# Tuning a minibinder against HypA

The starting design was a 68-residue minibinder that laid two helices across its target, the bacterial hydrogenase maturation factor HypA.

Target sequence: MHEWALAEAVVKSAIDMAQKKNLSQIKLLFLRVGEVQQIDMEVFNYAIKELSKGTILENSEIKYEIFPAKLVCNNCGNIWSYMESFQGLTDEEKEAIHFIPETIHVYMKCPKCKSADFEIKEGRGVFIEDIK

Starting binder: NPLRILMKMLKKFERLFKAFRRFMREFRRKKGDGDDKKLFEELIKEFMEEAEEMAEEILRLLRLMAKQ

Predicted starting complex, target first:
């Protein structure tokens, strides 16, 4: 759970991008949110609004899309859906992964070769797609 | 509404400790080689770091509310 830390990074990056584009105000902020982040959007939006006060981002509209997470096996190169492995776990396992994504190495294996030596290929982070 | 946000953050904090307690139960039950032990020890540290970050975010919100 990193809503405030992510909001701070987003606000700083958006202002930097606007300065490079010589924008005097940001009206729209387009974000891509990784599936693994599992952000509470109410908390996230509140944090952005607080951190945006007095900046060129104040009163901007935020739009976002969730992008899927994928895993890659370091042993055999197989790439598979994070969510397909995640959905097969117990509620307790899902909750541990929700807070600490790296716990996937305890509960998941590559579906092809059964190796536990894999990593999250994509699906982490919050990225600015565009500003207007 | 900062009070609603605070209640959500406090609820997530409680959920973190429930998840940690359950994870520690799994750790005591599993006996692995040295690589598994190192992994569990690193994950315990990450749970501790997550708890510290959540507490800091809660305190940040509490300070904002106290300024009003």
């Amino acid at each position: 759970m990193h809503e405030w830390a992510l909001a701070e990074a987003v606000v700083k990056s958006a202002i930097d991008m606007a300065q490079k584009k010589n924008l005097s105000q940001i009206k729209l902020l387009f974000l891509r949110v990784g599936e693994v982040q599992q952000i509470d959007m109410e908390v996230f939006n509140y944090a952005i609004k607080e951190l945006s006060k007095g900046t060129i981002l104040e009163n901007s509209e935020i739009k976002y899309e969730i992008f899927p997470a994928k895993l890659v096996c370091n042993n055999c190169g197989n790439i598979w859906s994070y969510m397909e492995s995640f959905q097969g776990l117990t509620d307790e396992e899902k909750e541990a992964i929700h807070f600490i994504p790296e716990t996937i190495h305890v509960y998941m294996k590559c579906p092809k070769c059964k190796s536990a030596d894999f990593e999250i290929k994509e699906g982490r982070g919050v990225f600015i797609e565009d500003i207007k | 509404n900062p009070l609603r946000i605070l209640m959500k953050m406090l609820k997530k904090f409680e959920r973190l400790f429930k998840a940690f307690r359950r994870f520690m139960r799994e750790f005591r039950r599993k006996k692995g080689d040295g690589d598994d032990k190192k992994l569990f020890e690193e994950l315990i540290k990450e749970f501790m770091e997550e708890a510290e970050e959540m507490a800091e975010e809660i305190l940040r919100l509490l300070r904002l509310m106290a300024k009003q």

Binder helix 1 ran from the target's V43 and Y46 to its F99 and T103, offering positive side chains to the acidic residues along the way. Helix 2 ran back across the target's I100 and N-terminus, ending against its W4.

All structures and binding changes here are computational predictions rather than experimental observations. Each mutant was built from, and compared with, the best design so far, called the reference. Changes always refer to binder residues.

## 1. L43E + E50Q

With L43E + E50Q, the predicted association with the target deteriorated. Binder L43 had rested against the target's E102 and T103, which glutamate hardly reached, perhaps repelled by E102. Binder Q50 kept the hydrogen bond to target H2 but lost the one to the M1 backbone, along with the packing on I100. Either change could have been responsible.

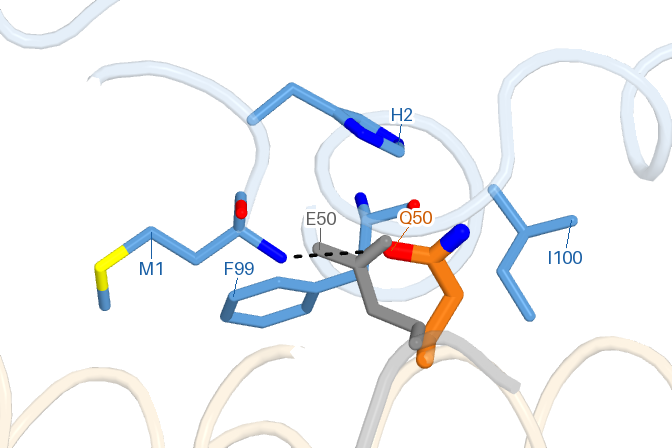
E50Q beside target M1, H2, F99 and I100, with the old side chain in gray, the new one in orange and target residues in blue. Each close-up shows one of several predicted models, with close polar atoms joined by dashes; the text counts only contacts that most of the models share.

## 2. K12F

In silico, the K12F mutant's affinity declined sharply relative to the reference. The lysine had lain against target M1 and formed a salt bridge with target E3. Phenylalanine is bulky and cannot pair with an acid, which may explain the drop, but the mutant could not be placed reliably on the target, so its contacts are unknown.

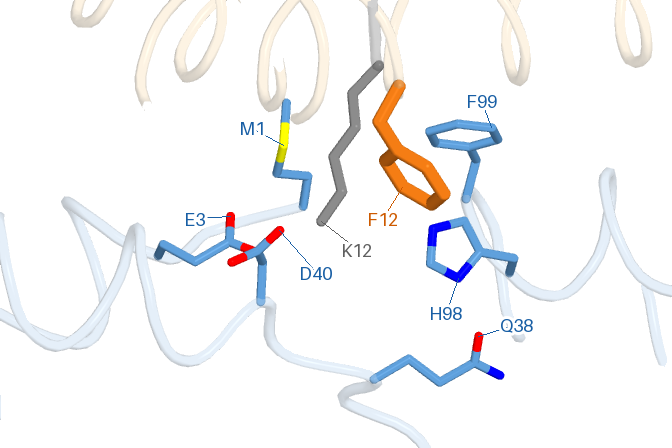
K12F laid onto the earlier design's pose, near target M1, E3, D40 and F99.

## 3. K12R + R15I

Upon K12R + R15I, the complex was predicted to form less readily. Binder R12 traded the lysine's contacts with target M1 and E3 for a hydrogen bond to H98. Binder I15 still touched target E95, but without arginine's salt bridge or its packing on F99. Binder A19 and F23 also lost contact, suggesting that this stretch of helix 1 had loosened.

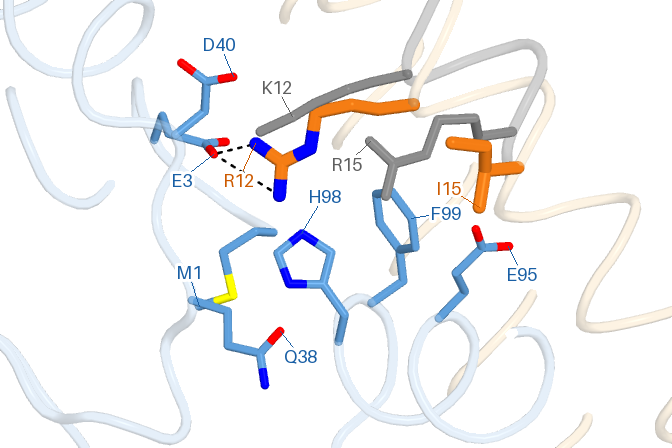
K12R and R15I among target M1, E3, E95, H98 and F99.

## 4. M9Y + R60M

M9Y + R60M was predicted to make a looser binder than the reference. Binder positions 9 and 60 stayed against target V43 and W4, respectively, but methionine could not keep arginine's salt bridge to target E8. Binder K12 and M54 also slipped off target M1. The missing charge, the larger ring or both may have been costly.

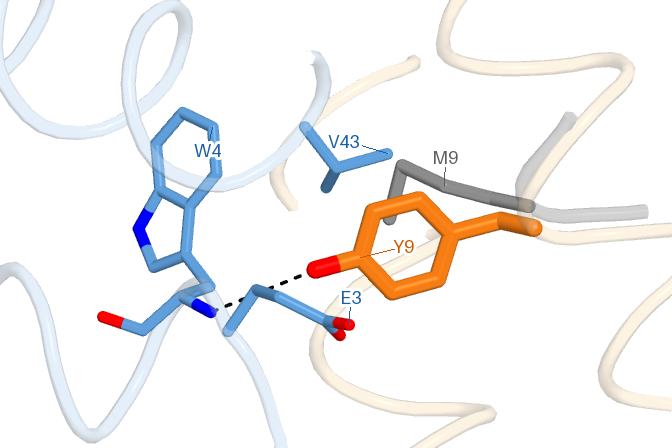
M9Y with target E3, W4 and V43.

## 5. R15L + L43M

Introduced into this binder, R15L + L43M was a setback for computed binding. Like isoleucine before it, leucine at position 15 gave up the salt bridge to target E95 and the contact with F99. Binder M43 kept hold of target T103 but not E102. The repeated pattern hints that R15 matters, although it was never changed alone.

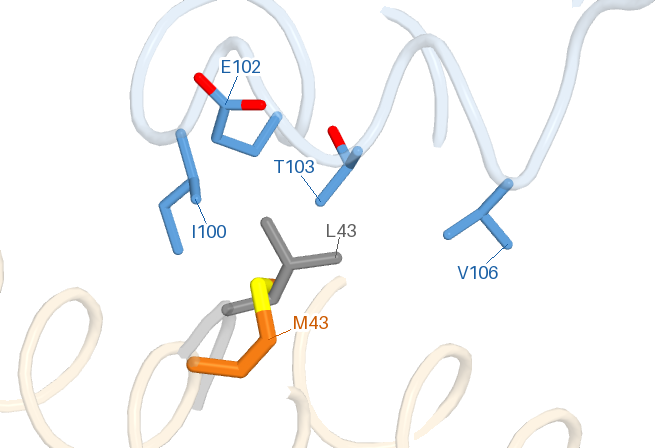
L43M with target I100, E102, T103 and V106.

## 6. E50Q

E50Q by itself had a roughly neutral influence on predicted binding. The glutamine lost the hydrogen bonds to target M1 and H2 and only grazed the surface, while binder F20 picked up a contact with target I100. Since this was tolerated, L43E became the likelier cause of the first mutant's decline.

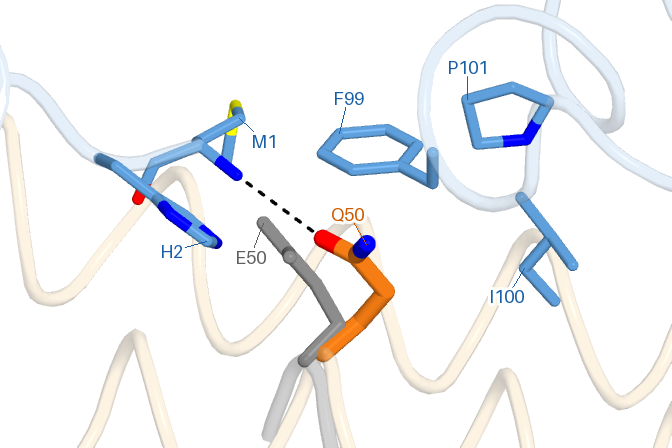
E50Q with target M1, H2, F99, I100 and P101.

## 7. L61M

With L61M, the modelled association improved. Leucine had only brushed the target's W4 and Y46, whereas methionine settled against Y46. Its longer, flexible side chain suits aromatic neighbors and probably closed a gap that branched leucine left open. L61M was carried forward in the new reference.

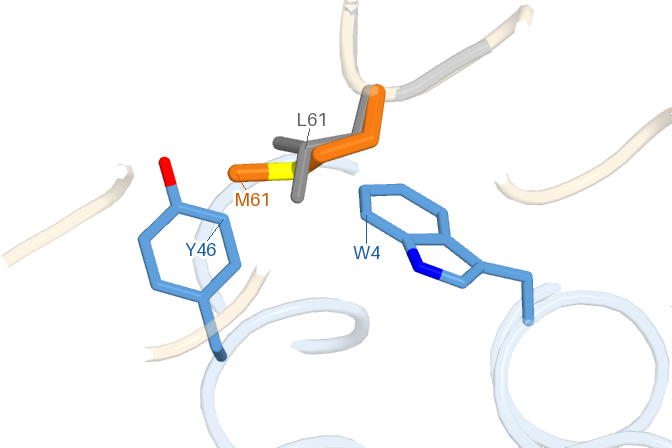
L61M with target W4 and Y46.

## 8. K8E

The K8E mutant's computed affinity fell below that of the reference. Lysine had formed salt bridges with target D40 and E42 and leaned on V43. Glutamate put a negative charge beside those same acids, most likely turning attraction into repulsion.

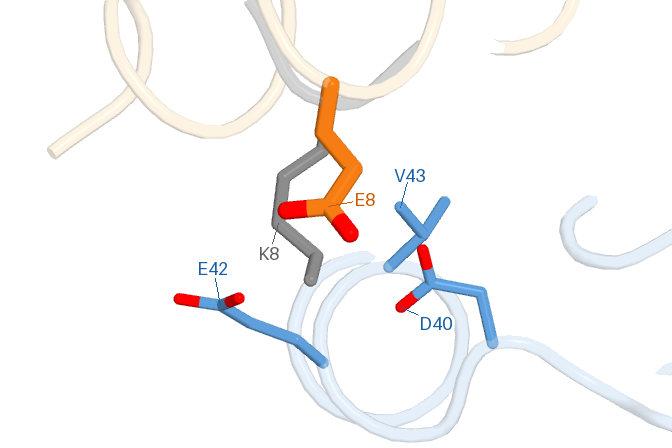
K8E with target D40, E42 and V43.

## 9. F23R + E57D

Upon F23R + E57D, the modelled complex formed far less readily. Binder F23 had packed against target T103, while arginine made a hydrogen bond to target Y107 instead. The shorter aspartate at binder position 57 kept target W4 but lost H2, and binder F40 came off target V106. Lost hydrophobic packing is a plausible cause, though this mutant could not separate the changes.

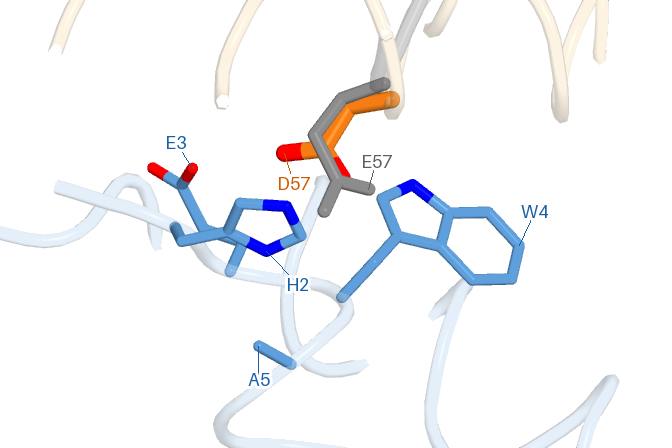
E57D with target H2, E3, W4 and A5.

## 10. F23Y

F23Y was predicted to make a much looser binder than the reference. Tyrosine adds only a hydroxyl, yet the ring left target T103 for Y107, and binder F40 and F47 lost their contacts with target V106 and A96. The site seems to have little room for a polar tip on this ring.

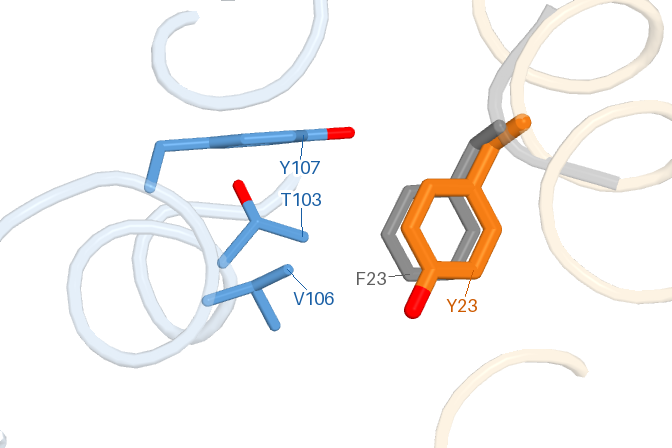
F23Y with target T103, V106 and Y107.

## 11. K8H + E57T

Introduced together, K8H + E57T were about neutral for predicted binding. Histidine replaced the salt bridges to target D40 and E42 with packing and a hydrogen bond to D40. Threonine touched target V43 in place of H2 and W4. Meanwhile, binder K12 gained a salt bridge to target D40 and binder M61 reached target W4, perhaps offsetting the losses. The reference stayed as it was.

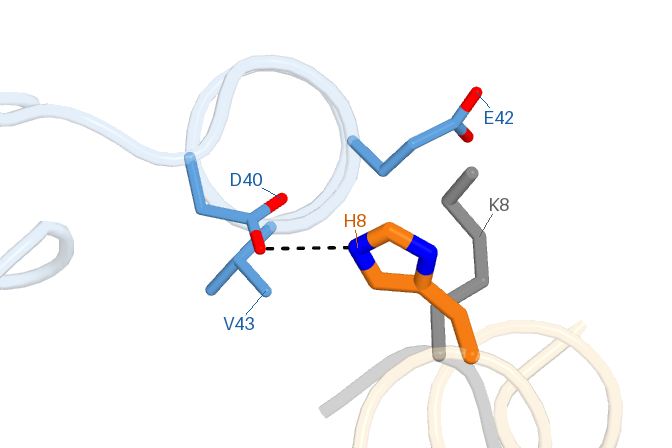
K8H with target D40, E42 and V43.

## 12. R22P

R22P strongly disfavored binding in the model. The contacts do not readily explain this: proline still touched target E92, and binder R25 even gained a salt bridge to it, against modest packing losses elsewhere. Proline lacks the backbone NH that a helix needs for hydrogen bonding, so it probably strained helix 1.

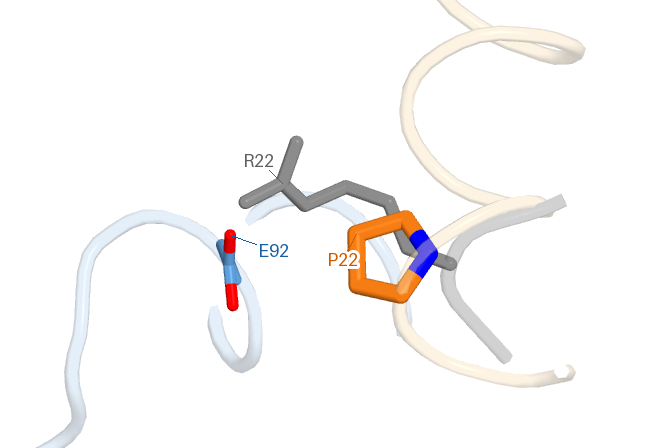
R22P with target E92.

## 13. K12R + E46Y

With K12R + E46Y, the predicted association weakened. Locally, little looked amiss. Binder R12 kept the salt bridge to target E3 while shifting from F99 to M1, and the new tyrosine lay on target I100 and E102, removing a close pairing of negative charges. Binder F40 and F47 did lose target V106 and A96, so the larger side chains may have disturbed packing further away.

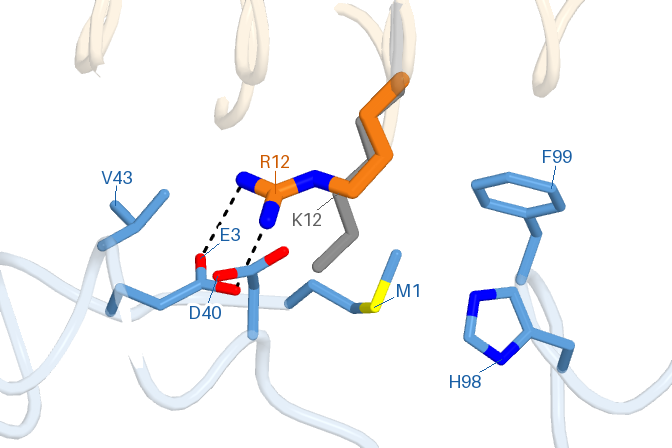
K12R with target M1, E3, D40 and F99.

## 14. K8R + E46L

In silico, the K8R + E46L mutant's affinity improved over the reference. Arginine preserved the salt bridges to target D40 and E42. Binder E46 had touched target I100 with its charge close to the acidic E102, whereas leucine packed against both. Relief of that repulsion is an appealing explanation, but neither change was tested alone. Both joined L61M in the reference.

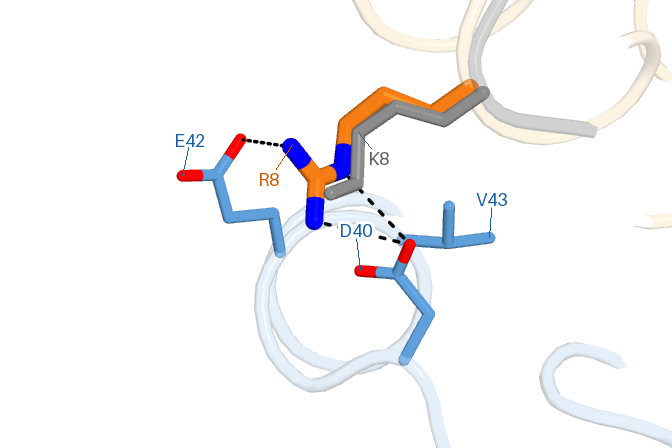
K8R with target D40, E42 and V43.

## 15. K12N + E26L

Upon K12N + E26L, the complex was predicted to form more readily. Asparagine gave up the salt bridge to target E3 and the contact with F99, instead resting on M1 and hydrogen bonding to D40. Binder L26 stayed against target Y107, losing a hydrogen bond there but also removing a negative charge near target E93. The new polar contact, the reduced repulsion or both could have helped, and the pair was carried forward.

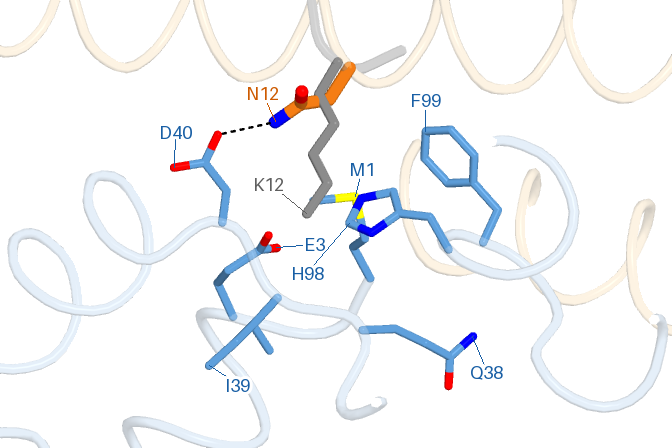
K12N with target M1, E3, D40 and F99.

## 16. E57D

E57D left the binder neither clearly tighter nor looser in the prediction. Glutamate had hydrogen bonded to the backbone of target E3, W4 and A5. Aspartate lost those bonds, while still touching W4 and sitting near the charge of E3. The contacts do not explain this tolerance, but it points to F23R as the main problem in mutant 9, albeit on an earlier reference. E57D was not kept.

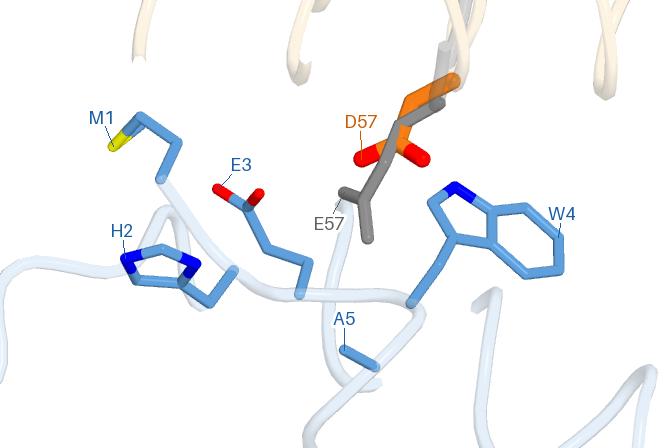
E57D with target M1, H2, E3, W4 and A5.

## 17. F23Y

Introduced into the updated reference, F23Y was a setback for predicted binding, though a smaller one than before. The ring again left target T103, this time only skimming V106 and Y107, and binder L39 lost target H105. The preference for phenylalanine thus held in both backgrounds.

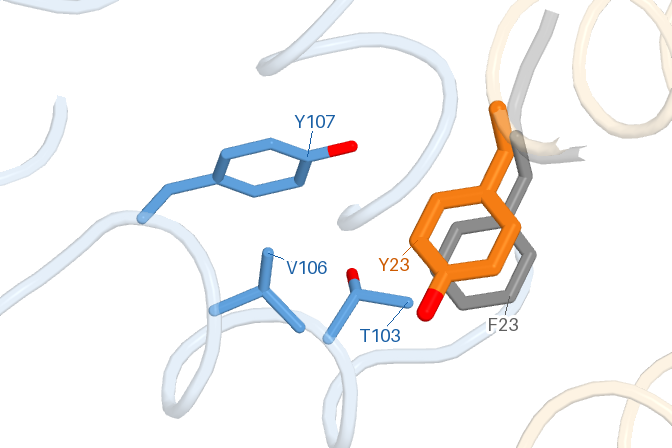
F23Y with target T103, V106 and Y107.

## The resulting design

The best design was mutant 15, carrying K8R + K12N + E26L + E46L + L61M. It was predicted to bind far better than the starting design, and its interface was modelled with confidence.

Final binder: NPLRILMRMLKNFERLFKAFRRFMRLFRRKKGDGDDKKLFEELIKLFMEEAEEMAEEILRMLRLMAKQ

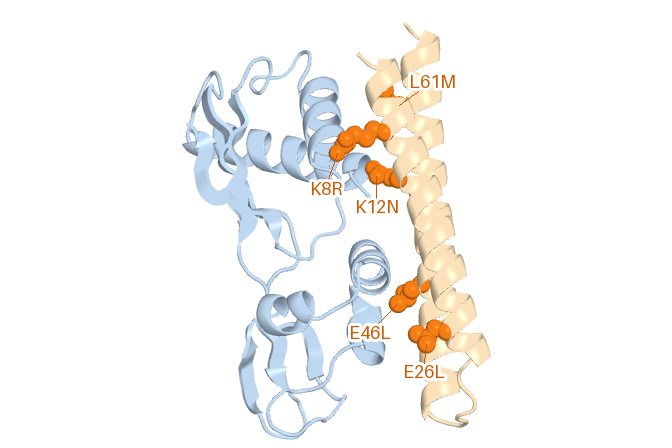
The whole final complex, with the target in pale blue, the binder in pale orange and the side chains that differ from the start as orange spheres.

## What HypA wants from a binder

This face of HypA is rich in acids, and the predictions favor meeting them with positive or hydrogen-bonding side chains. Binder R4 and R8 served the target's D40 and E42 patch, while binder R15, R22 and R60 paired with target E95, E92 and E8. Position 12 appears to suit lysine or a small polar asparagine. Phenylalanine there fared very poorly, and arginine appeared only in pairs that lost ground.

Between the charges, the predictions favor close nonpolar packing: binder F23 on target T103, binder M61 against target W4 and Y46, and binder L16, L43, F47 and M54 around the target's F99 to T103 stretch. Leucines at binder positions 26 and 46, each part of an improved pair, kept their packing without placing an acid beside another acid. Binder E50 and E57 tolerated conservative changes despite their hydrogen bonds to the target's N-terminus.

The predictions argue against a negative charge at binder position 8 and probably 43, a polar group in place of F23, and proline within helix 1. Trading R15 or R60 for a hydrophobic residue also looks risky, although that evidence comes only from paired changes.